Mutating a nanobody against a CheX-like protein

Our target is a bacterial protein containing a chemotaxis phosphatase CheX-like domain. The site we are looking at is mostly helical, with a stretch of loop alongside, and it mixes acidic side chains with hydrophobic ones.

Here is the target sequence: MLENLKAATFEVLETMFFLFPETLEGVAGLFHGPGVRAWVPIQGPKGLRVGLTVPLKMAQEMGANFLGISTDQLSQEKMEDVLKEAANMVAGAFLGREKASADFHLMPPQITILNLDEEKWEENGNHVLFAVDDYGMEVFLEKNGNS

We start from this nanobody of 126 residues: QVQLVESGGGLVQAGGSLRLSCAASGRTFGTYTMGWFRQAQGKEREFVATIGSFSSITYYTNSVKGRFTISRDDATNTVYLQMNSLKPEDTAIYYCAAVPTYRAGLPLDERLVEYWGQGTQVTVSS

Predicted complex (target, then binder):
């Protein structure tokens, strides 16, 4: 599951955002300042959620590039909409790679702004960390219902 | 399997308006990103508009910006194209299209469309 999530994320970043992620040591040190987290609840035989966390600056660049506008034309609302679509794309690509049954349904994406300095950044069975240019990025897979 | 059913085409005078509808089958609507393409006689099919699968992101080809509005109703799995200030150049067959969300860029790539509607004719007279 986690390998397919990483592969789905790399595919989306490369094909839809023209970003080329790398696996590097010490990537946790790249997580600081304000960030954006977007995730998609997935209803199905197993309740899941798939999401990504990026620095705010990276989110702004992703938003501007995806919409074909300059960063000074990009509102926070538009940036957040692009990040929601990115999470939706990653979730869809992940389900495709898992060959998930038609019983899995993507639910409306959710988003939050956070302080990356206030989080612990380590890889585990649910979280993958990687670099994009000078940015650290996370992608994660968690069971729904841990609320 | 997804089925797309268009409606709302017809004959209208220049400056007039039409609203196209595309009803998508089943509960797979959230896994596909919907959009509109059109094909004028003797021309290649071209992208018109798309809307994000769960967001308010919309994207339009330049020739229709400010005149056409795409929208969606998730409760009915329906996508709409409101076409205002119609010109003779808008005369075409309009097709609803579905692309897997993870391949749905701005604009949608025709080669990645998995499902097409039958098309609905829009004719704009002078």
């Amino acid at each position: 599951m986690l390998e397919n999530l990483k592969a789905a994320t790399f595919e989306v970043l490369e094909t839809m955002f023209f970003l080329f992620p790398e696996t590097l040591e010490g990537v946790a040190g790249l997580f600081h300042g304000p960030g954006v987290r977007a995730w998609v609840p997935i209803q199905g035989p197993k309740g899941l959620r798939v999401g990504l966390t990026v620095p705010l600056k990276m989110a702004q660049e992703m938003g501007a590039n995806f919409l074909g506008i300059s960063t000074d034309q990009l509102s926070q609302e538009k940036m957040e909409d692009v990040l929601k679509e990115a999470a939706n794309m990653v979730a869809g690509a992940f389900l495709g790679r898992e060959k998930a049954s038609a019983d899995f349904h993507l639910m409306p994406p959710q988003i939050t702004i956070l302080n990356l300095d206030e989080e612990k950044w380590e890889e585990n069975g649910n979280h993958v960390l990687f670099a994009v240019d000078d940015y650290g990025m996370e992608v994660f897979l968690e069971k729904n219902g841990n609320s | 399997q997804v089925q797309l059913v268009e409606s709302g085409g017809g004959l209208v005078q220049a400056g007039g308006s039409l609203r196209l509808s595309c009803a998508a089958s089943g509960r797979t609507f959230g896994t596909y990103t919907m959009g509109w393409f059109r094909q004028a006689q003797g021309k290649e099919r071209e992208f018109v508009a798309t809307i994000g699968s769960f967001s308010s992101i919309t994207y339009y080809t330049n020739s229709v910006k400010g005149r056409f509005t795409i929208s969606r109703d998730d409760a009915t799995n329906t996508v709409y194209l409101q076409m205002n200030s119609l010109k003779p150049e808008d005369t075409a067959i309009y097709y609803c299209a579905a692309v897997p969300t993870y391949r749905a860029g701005l604009p949608l790539d025709e080669r990645l469309v998995e499902y097409w509607g039958q098309g609905t004719q829009v004719t704009v007279s002078s």

Numbering runs sequentially along each chain, without an antibody scheme. All the structures are predictions, and every verdict on binding is computed from them rather than measured. Each round mutates the best design so far, which we call the incumbent.

Round one is L106I, in CDR3, and it is predicted to be highly detrimental to binding. The binder's L106 rests against target F66, whereas the isoleucine variant cannot be placed reliably on the target. Isoleucine is just as greasy but branches closer to the backbone, so shape may be what matters. We keep the leucine.

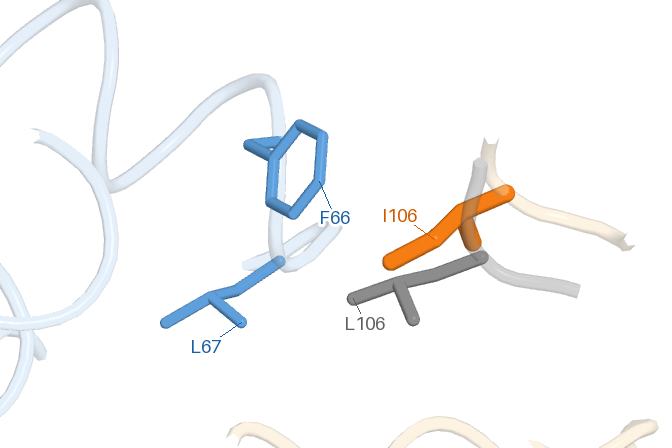
Binder mutation L106I beside target F66 and L67, with the old side chain gray, the new one orange and target residues blue. Dashes in these pictures mark polar contacts in a single prediction; the text goes by what most predictions agree on, which may be fewer bonds.

Round two pairs R27P with Y59N, and compared with the incumbent it shows a large loss of predicted affinity. The binder's R27, in CDR1, only grazes target H105, and its Y59, in CDR2, has no lasting contact. Those contacts don't explain why the variant has no dependable binding position, and we can't separate the mutations.

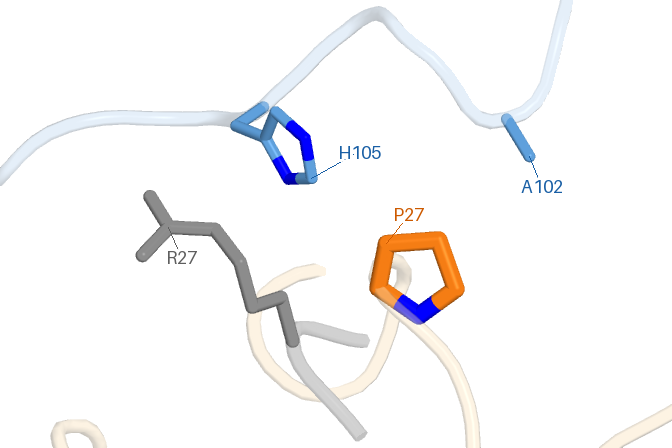
Binder mutation R27P near target A102 and H105.

Round three builds F54Y and S56V into CDR2, giving a much weaker predicted binder. The binder's F54 lies along the target loop from L106 to P109, with a backbone hydrogen bond to target E85, while its S56 brushes target D81. The variant yields no trustworthy complex. An added hydroxyl might sit poorly against that nonpolar loop, but the valine could also be responsible.

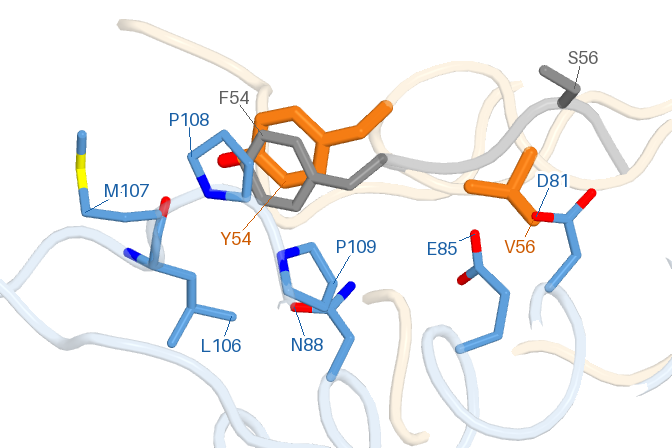
F54Y and S56V laid onto the earlier design's pose, with target D81, E85, N88 and L106 to P109.

Round four tries S56R alone, and modelled with the target it seems a far weaker binder. You might expect arginine to welcome the acidic target D81, which the serine only skims, yet the binder's placement becomes uncertain. The contacts offer no explanation, and a nearby opposite charge is evidently no guarantee.

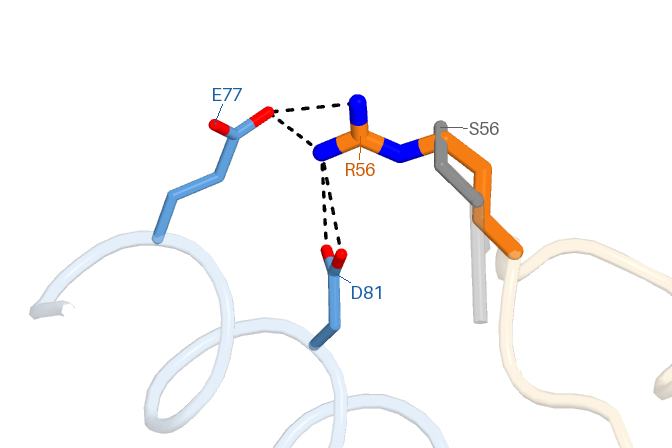
Binder mutation S56R near target E77 and D81.

Round five applies R27N and I57N, predicted together to harm binding severely. While the binder's R27 is peripheral, its I57 nestles against target D81, V82 and E85. The variant has no reliable placement, perhaps because a polar amide replaces that hydrophobic packing, though neither mutation is tested alone. The starting design remains the incumbent.

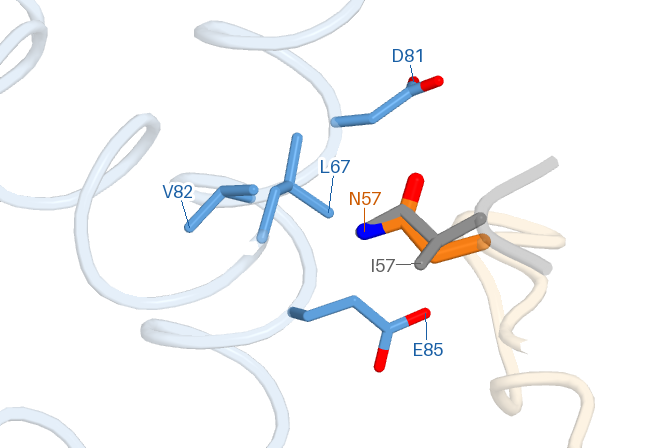
I57N laid onto the earlier design's pose, with target L67, D81, V82 and E85.

Round six brings G30Y and T101N, and against the incumbent it shows a gain in predicted affinity. In CDR1, G30 hardly reaches target N88 and L106; the tyrosine packs against target P108 and makes a backbone hydrogen bond to N88. In CDR3, T101 leans on target N88 and M89; the asparagine lets go of M89 and hydrogen-bonds to the backbone of N88. Meanwhile the binder's S53 gives up hydrogen bonds to target E85 and N88. Aromatic rings stack well on proline, and amides suit exposed backbone, so either mutation could be helping. Both go forward.

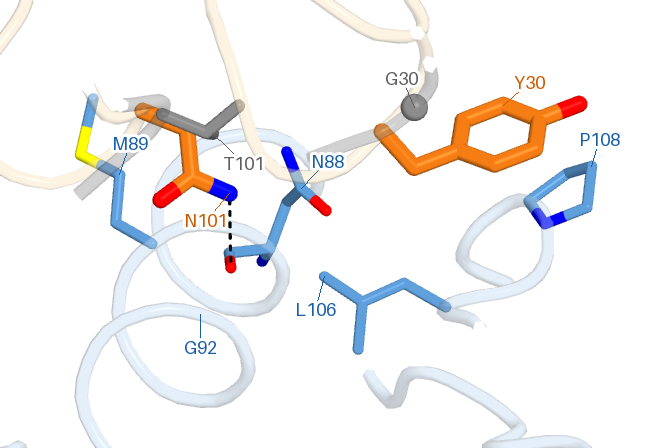
Binder mutations G30Y and T101N with target N88, M89, G92, L106 and P108.

Round seven builds T31N and S56G into this incumbent, and the result is expected to bind much more weakly. Here the binder's T31 touches target L106, and its S56 now hydrogen-bonds to target D81. Glycine removes that hydroxyl and asparagine lacks threonine's methyl group. Either might explain why no convincing complex emerges.

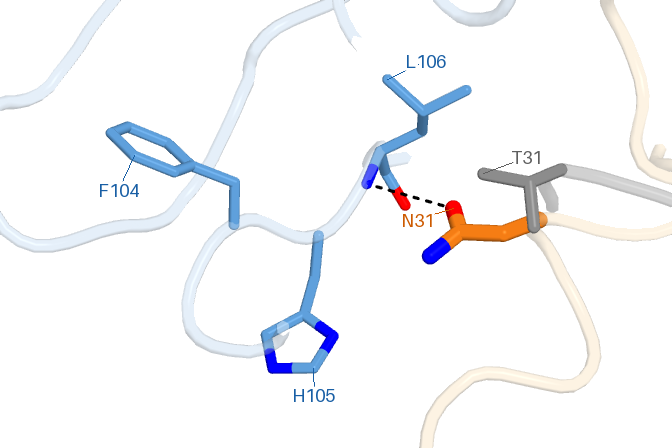
Binder mutation T31N beside target F104, H105 and L106.

In round eight, the variant with Y30W and G52N looks far weaker in the modelled complex. Tryptophan covers target L106 and P108 but lacks the backbone hydrogen bond to N88. Asparagine presses on target E85, which the glycine scarcely met. Nearby, the binder's S55 loses its hydrogen bond to E85 and its packing on target D81, although binder S53 regains a bond to target N88. Added bulk at either position may disturb the polar contacts.

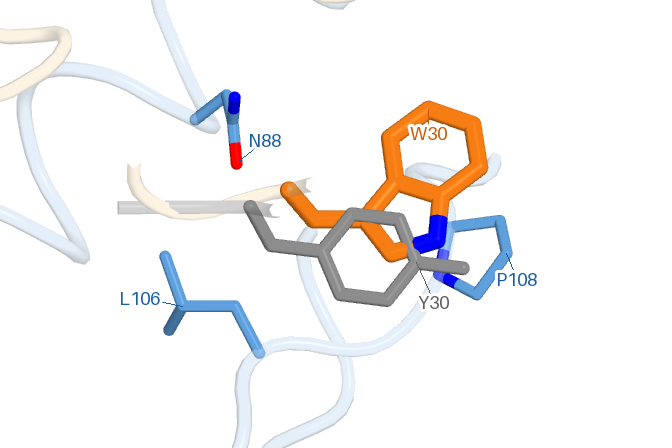
Binder mutation Y30W with target N88, L106 and P108.

Round nine applies R27P and Y30R, which are predicted to be detrimental to binding. Proline reaches target A102 and makes a backbone hydrogen bond to target H105, where R27 had no stable partner. The new R30 keeps the backbone bond to target N88 and lies on target L106 and P108. The binder's S53 recovers hydrogen bonds, but its F54 and N101 stop packing against N88. So new contacts need not mean a better design, and the incumbent stays.

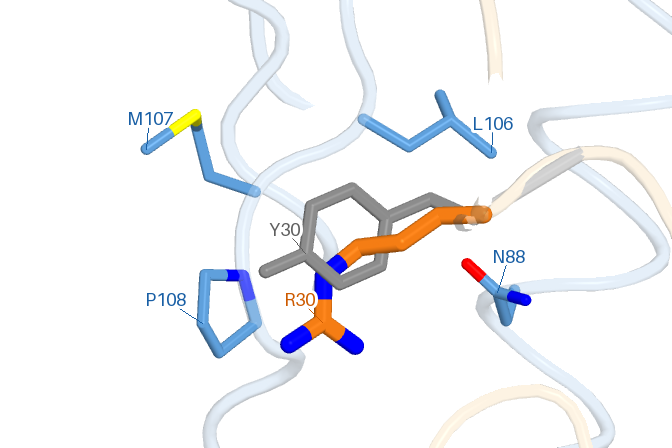
Binder mutation Y30R with target N88, L106, M107 and P108.

Round ten combines R27E and S55F, and relative to the incumbent, predicted affinity falls steeply. The binder's R27 has no regular contact to lose, but its S55 tucks against target D81 and E85 and hydrogen-bonds to E85. The variant cannot be positioned with confidence. A large ring with no hydrogen-bond donor plausibly suits this acidic spot badly, though the charge reversal at 27 may contribute.

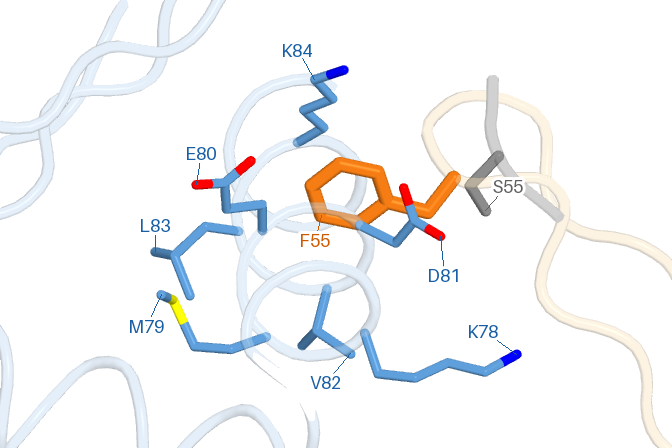
S55F laid onto the earlier design's pose, with target residues K78 through K84.

Round eleven builds G52R and R103Q into the incumbent, and the variant is the stronger predicted binder. Where G52 offered almost nothing, arginine packs against target F66 and E85 and forms a salt bridge with E85. Binder position 103 stays marginal, brushing target E11 and M16 before and only M16 afterwards. Hydrogen bonds from the binder's S53, S56 and N101 are lost. The salt bridge is the tempting explanation, but it isn't isolated, and we carry both mutations forward.

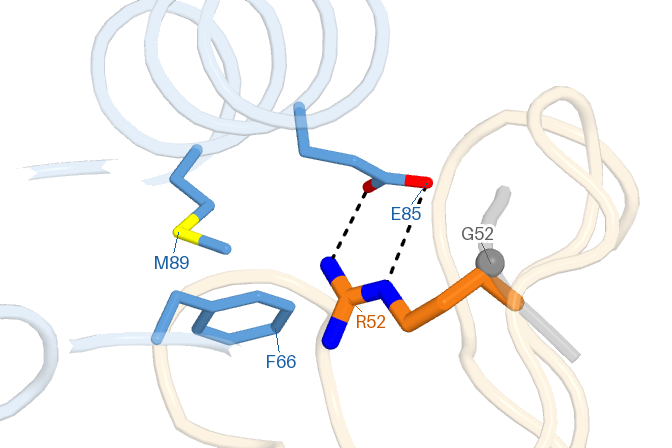
Binder mutation G52R with target F66, E85 and M89.

Round twelve is F29S, and modelled with the target it seems a stronger binder. Neither side chain makes sustained contact with the target, but the binder's neighbouring Y30 gains packing against target P109. The effect is presumably indirect, with a smaller residue perhaps letting CDR1 settle differently. F29S joins the incumbent.

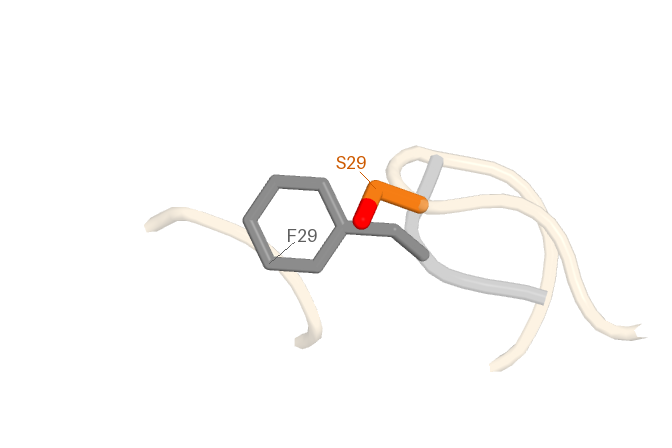
Binder mutation F29S, with no target residue close enough to be drawn.

Round thirteen applies F54A and S55V, and the pair is predicted to hurt binding. By now the binder's F54 spans target K84, E85, N88 and P109. Alanine keeps N88 and P109 and makes a backbone hydrogen bond to E85, but no longer packs on K84 or E85. Valine sits against target D81 and K84, without the serine's hydrogen bond to E85. Losing the ring, the hydroxyl or both probably outweighs the contacts gained elsewhere.

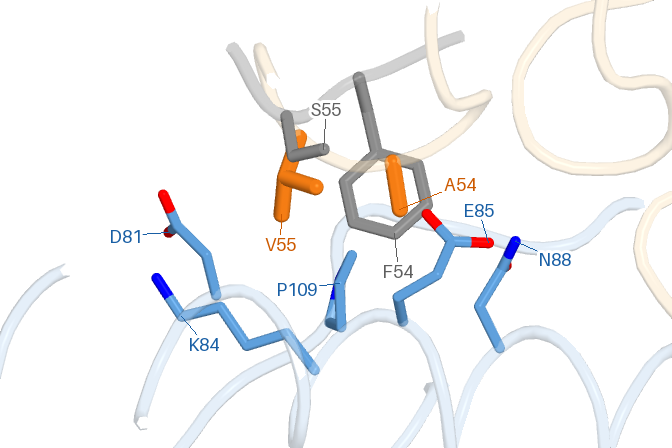
Binder mutations F54A and S55V with target D81, K84, E85, N88 and P109.

Round fourteen carries F54W and Y102L, and shows a large loss of computed affinity against the incumbent. Tryptophan holds on to target K84 and P109 but leaves E85 and N88. In CDR3, Y102 lies over target M89, G92 and A93, while leucine keeps M89 and shifts toward target E11, V12 and M16. This round alone can't tell us which change is costly.

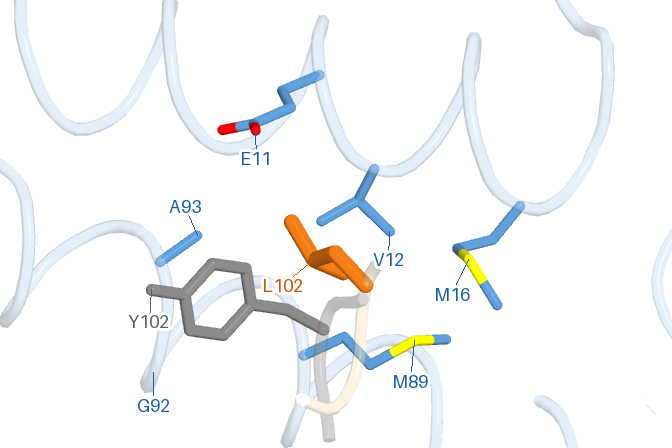
Binder mutation Y102L with target E11, V12, M16, M89, G92 and A93.

Round fifteen builds Y102L alone from the incumbent, and it is by far the weaker predicted binder. Leucine makes the same move away from target G92 and A93. The binder's Y30 also loses target P109, and its F54 loses target K84 and E85. Glycine and alanine leave a shallow surface on a helix, which a flat ring probably covers better than a branched chain. Y102L is thus enough for a large loss, and the effect of F54W remains unknown.

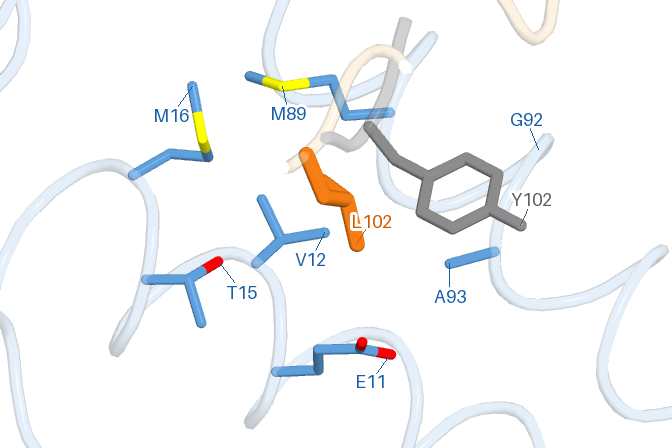
Binder mutation Y102L with target E11, V12, T15, M16, M89, G92 and A93.

In round sixteen, the variant with R52Y and G105Y appears much weaker when modelled on the target. Y52 still packs on target F66 and E85 and adds M89, but the salt bridge is gone. Y105 reaches target T15 and M16, where glycine only skirted M16 and F66. Losing the positive charge is a likely cause, though extra bulk in CDR3 may share the blame.

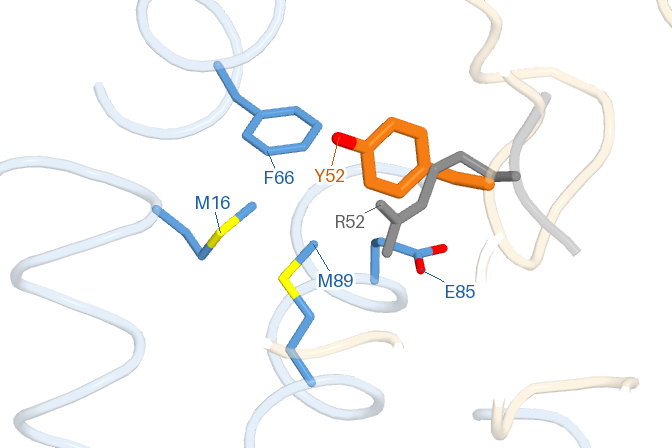
Binder mutation R52Y with target M16, F66, E85 and M89.

Round seventeen applies S56Y and L106M, together predicted to be about neutral for binding. The binder's S56 has only a glancing contact with target D81, and tyrosine finds no steady partner. Its L106 lies against target F66 and L67, and methionine retains F66. A flexible hydrophobic chain may fit where isoleucine did not, although the surrounding design has changed since then. The incumbent stays.

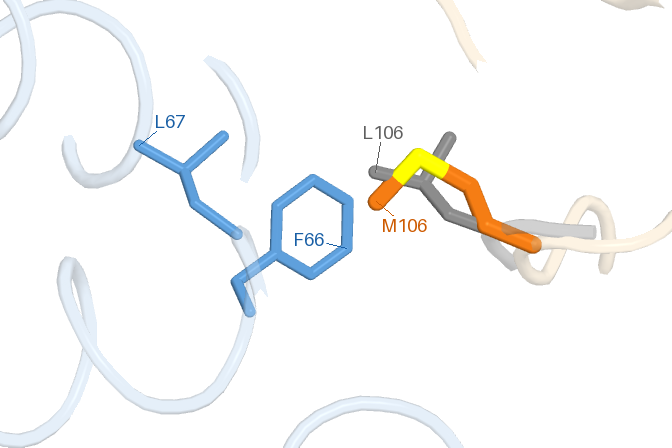
Binder mutation L106M beside target F66 and L67.

The best design overall is therefore the one from round twelve, carrying F29S, G30Y, G52R, T101N and R103Q. It is predicted to bind far better than the start, and its interface is modelled with confidence.

Here is its sequence: QVQLVESGGGLVQAGGSLRLSCAASGRTSYTYTMGWFRQAQGKEREFVATIRSFSSITYYTNSVKGRFTISRDDATNTVYLQMNSLKPEDTAIYYCAAVPNYQAGLPLDERLVEYWGQGTQVTVSS

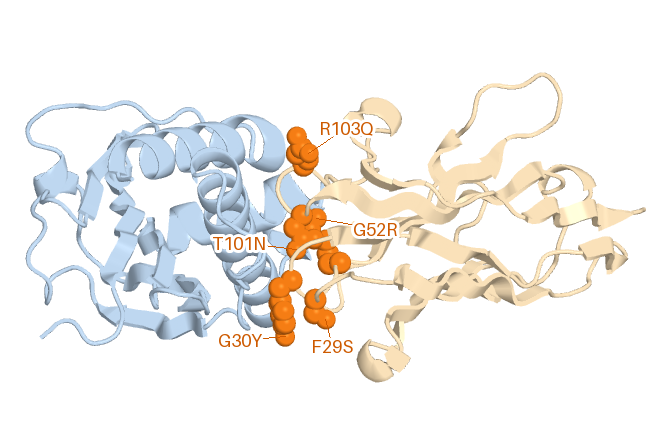
The whole final complex, with the target pale blue, the binder pale orange and side chains that differ from the start as orange spheres.

So what does this target want? Around its acidic E85, the predictions favor a long positive side chain at binder position 52 for a salt bridge, a small hydrogen-bond donor at 55, and phenylalanine at 54 reaching from the helix to target P109. They favor tyrosine at binder position 30 against the target's L106, P108 and P109, a small residue next door at 29, and an amide at 101 to bond with target N88. The binder's I57 and L106 give hydrophobic cover to target F66 and L67, and its Y102 lays a ring over target M89, G92 and A93.

The clearest things to avoid, each tested alone, are isoleucine at binder position 106, arginine at 56 and leucine at 102. Less certainly, because those mutations came in pairs, the predictions also disfavor removing the charge at 52, making 55 hydrophobic or 57 polar, and replacing the rings at 30 and 54.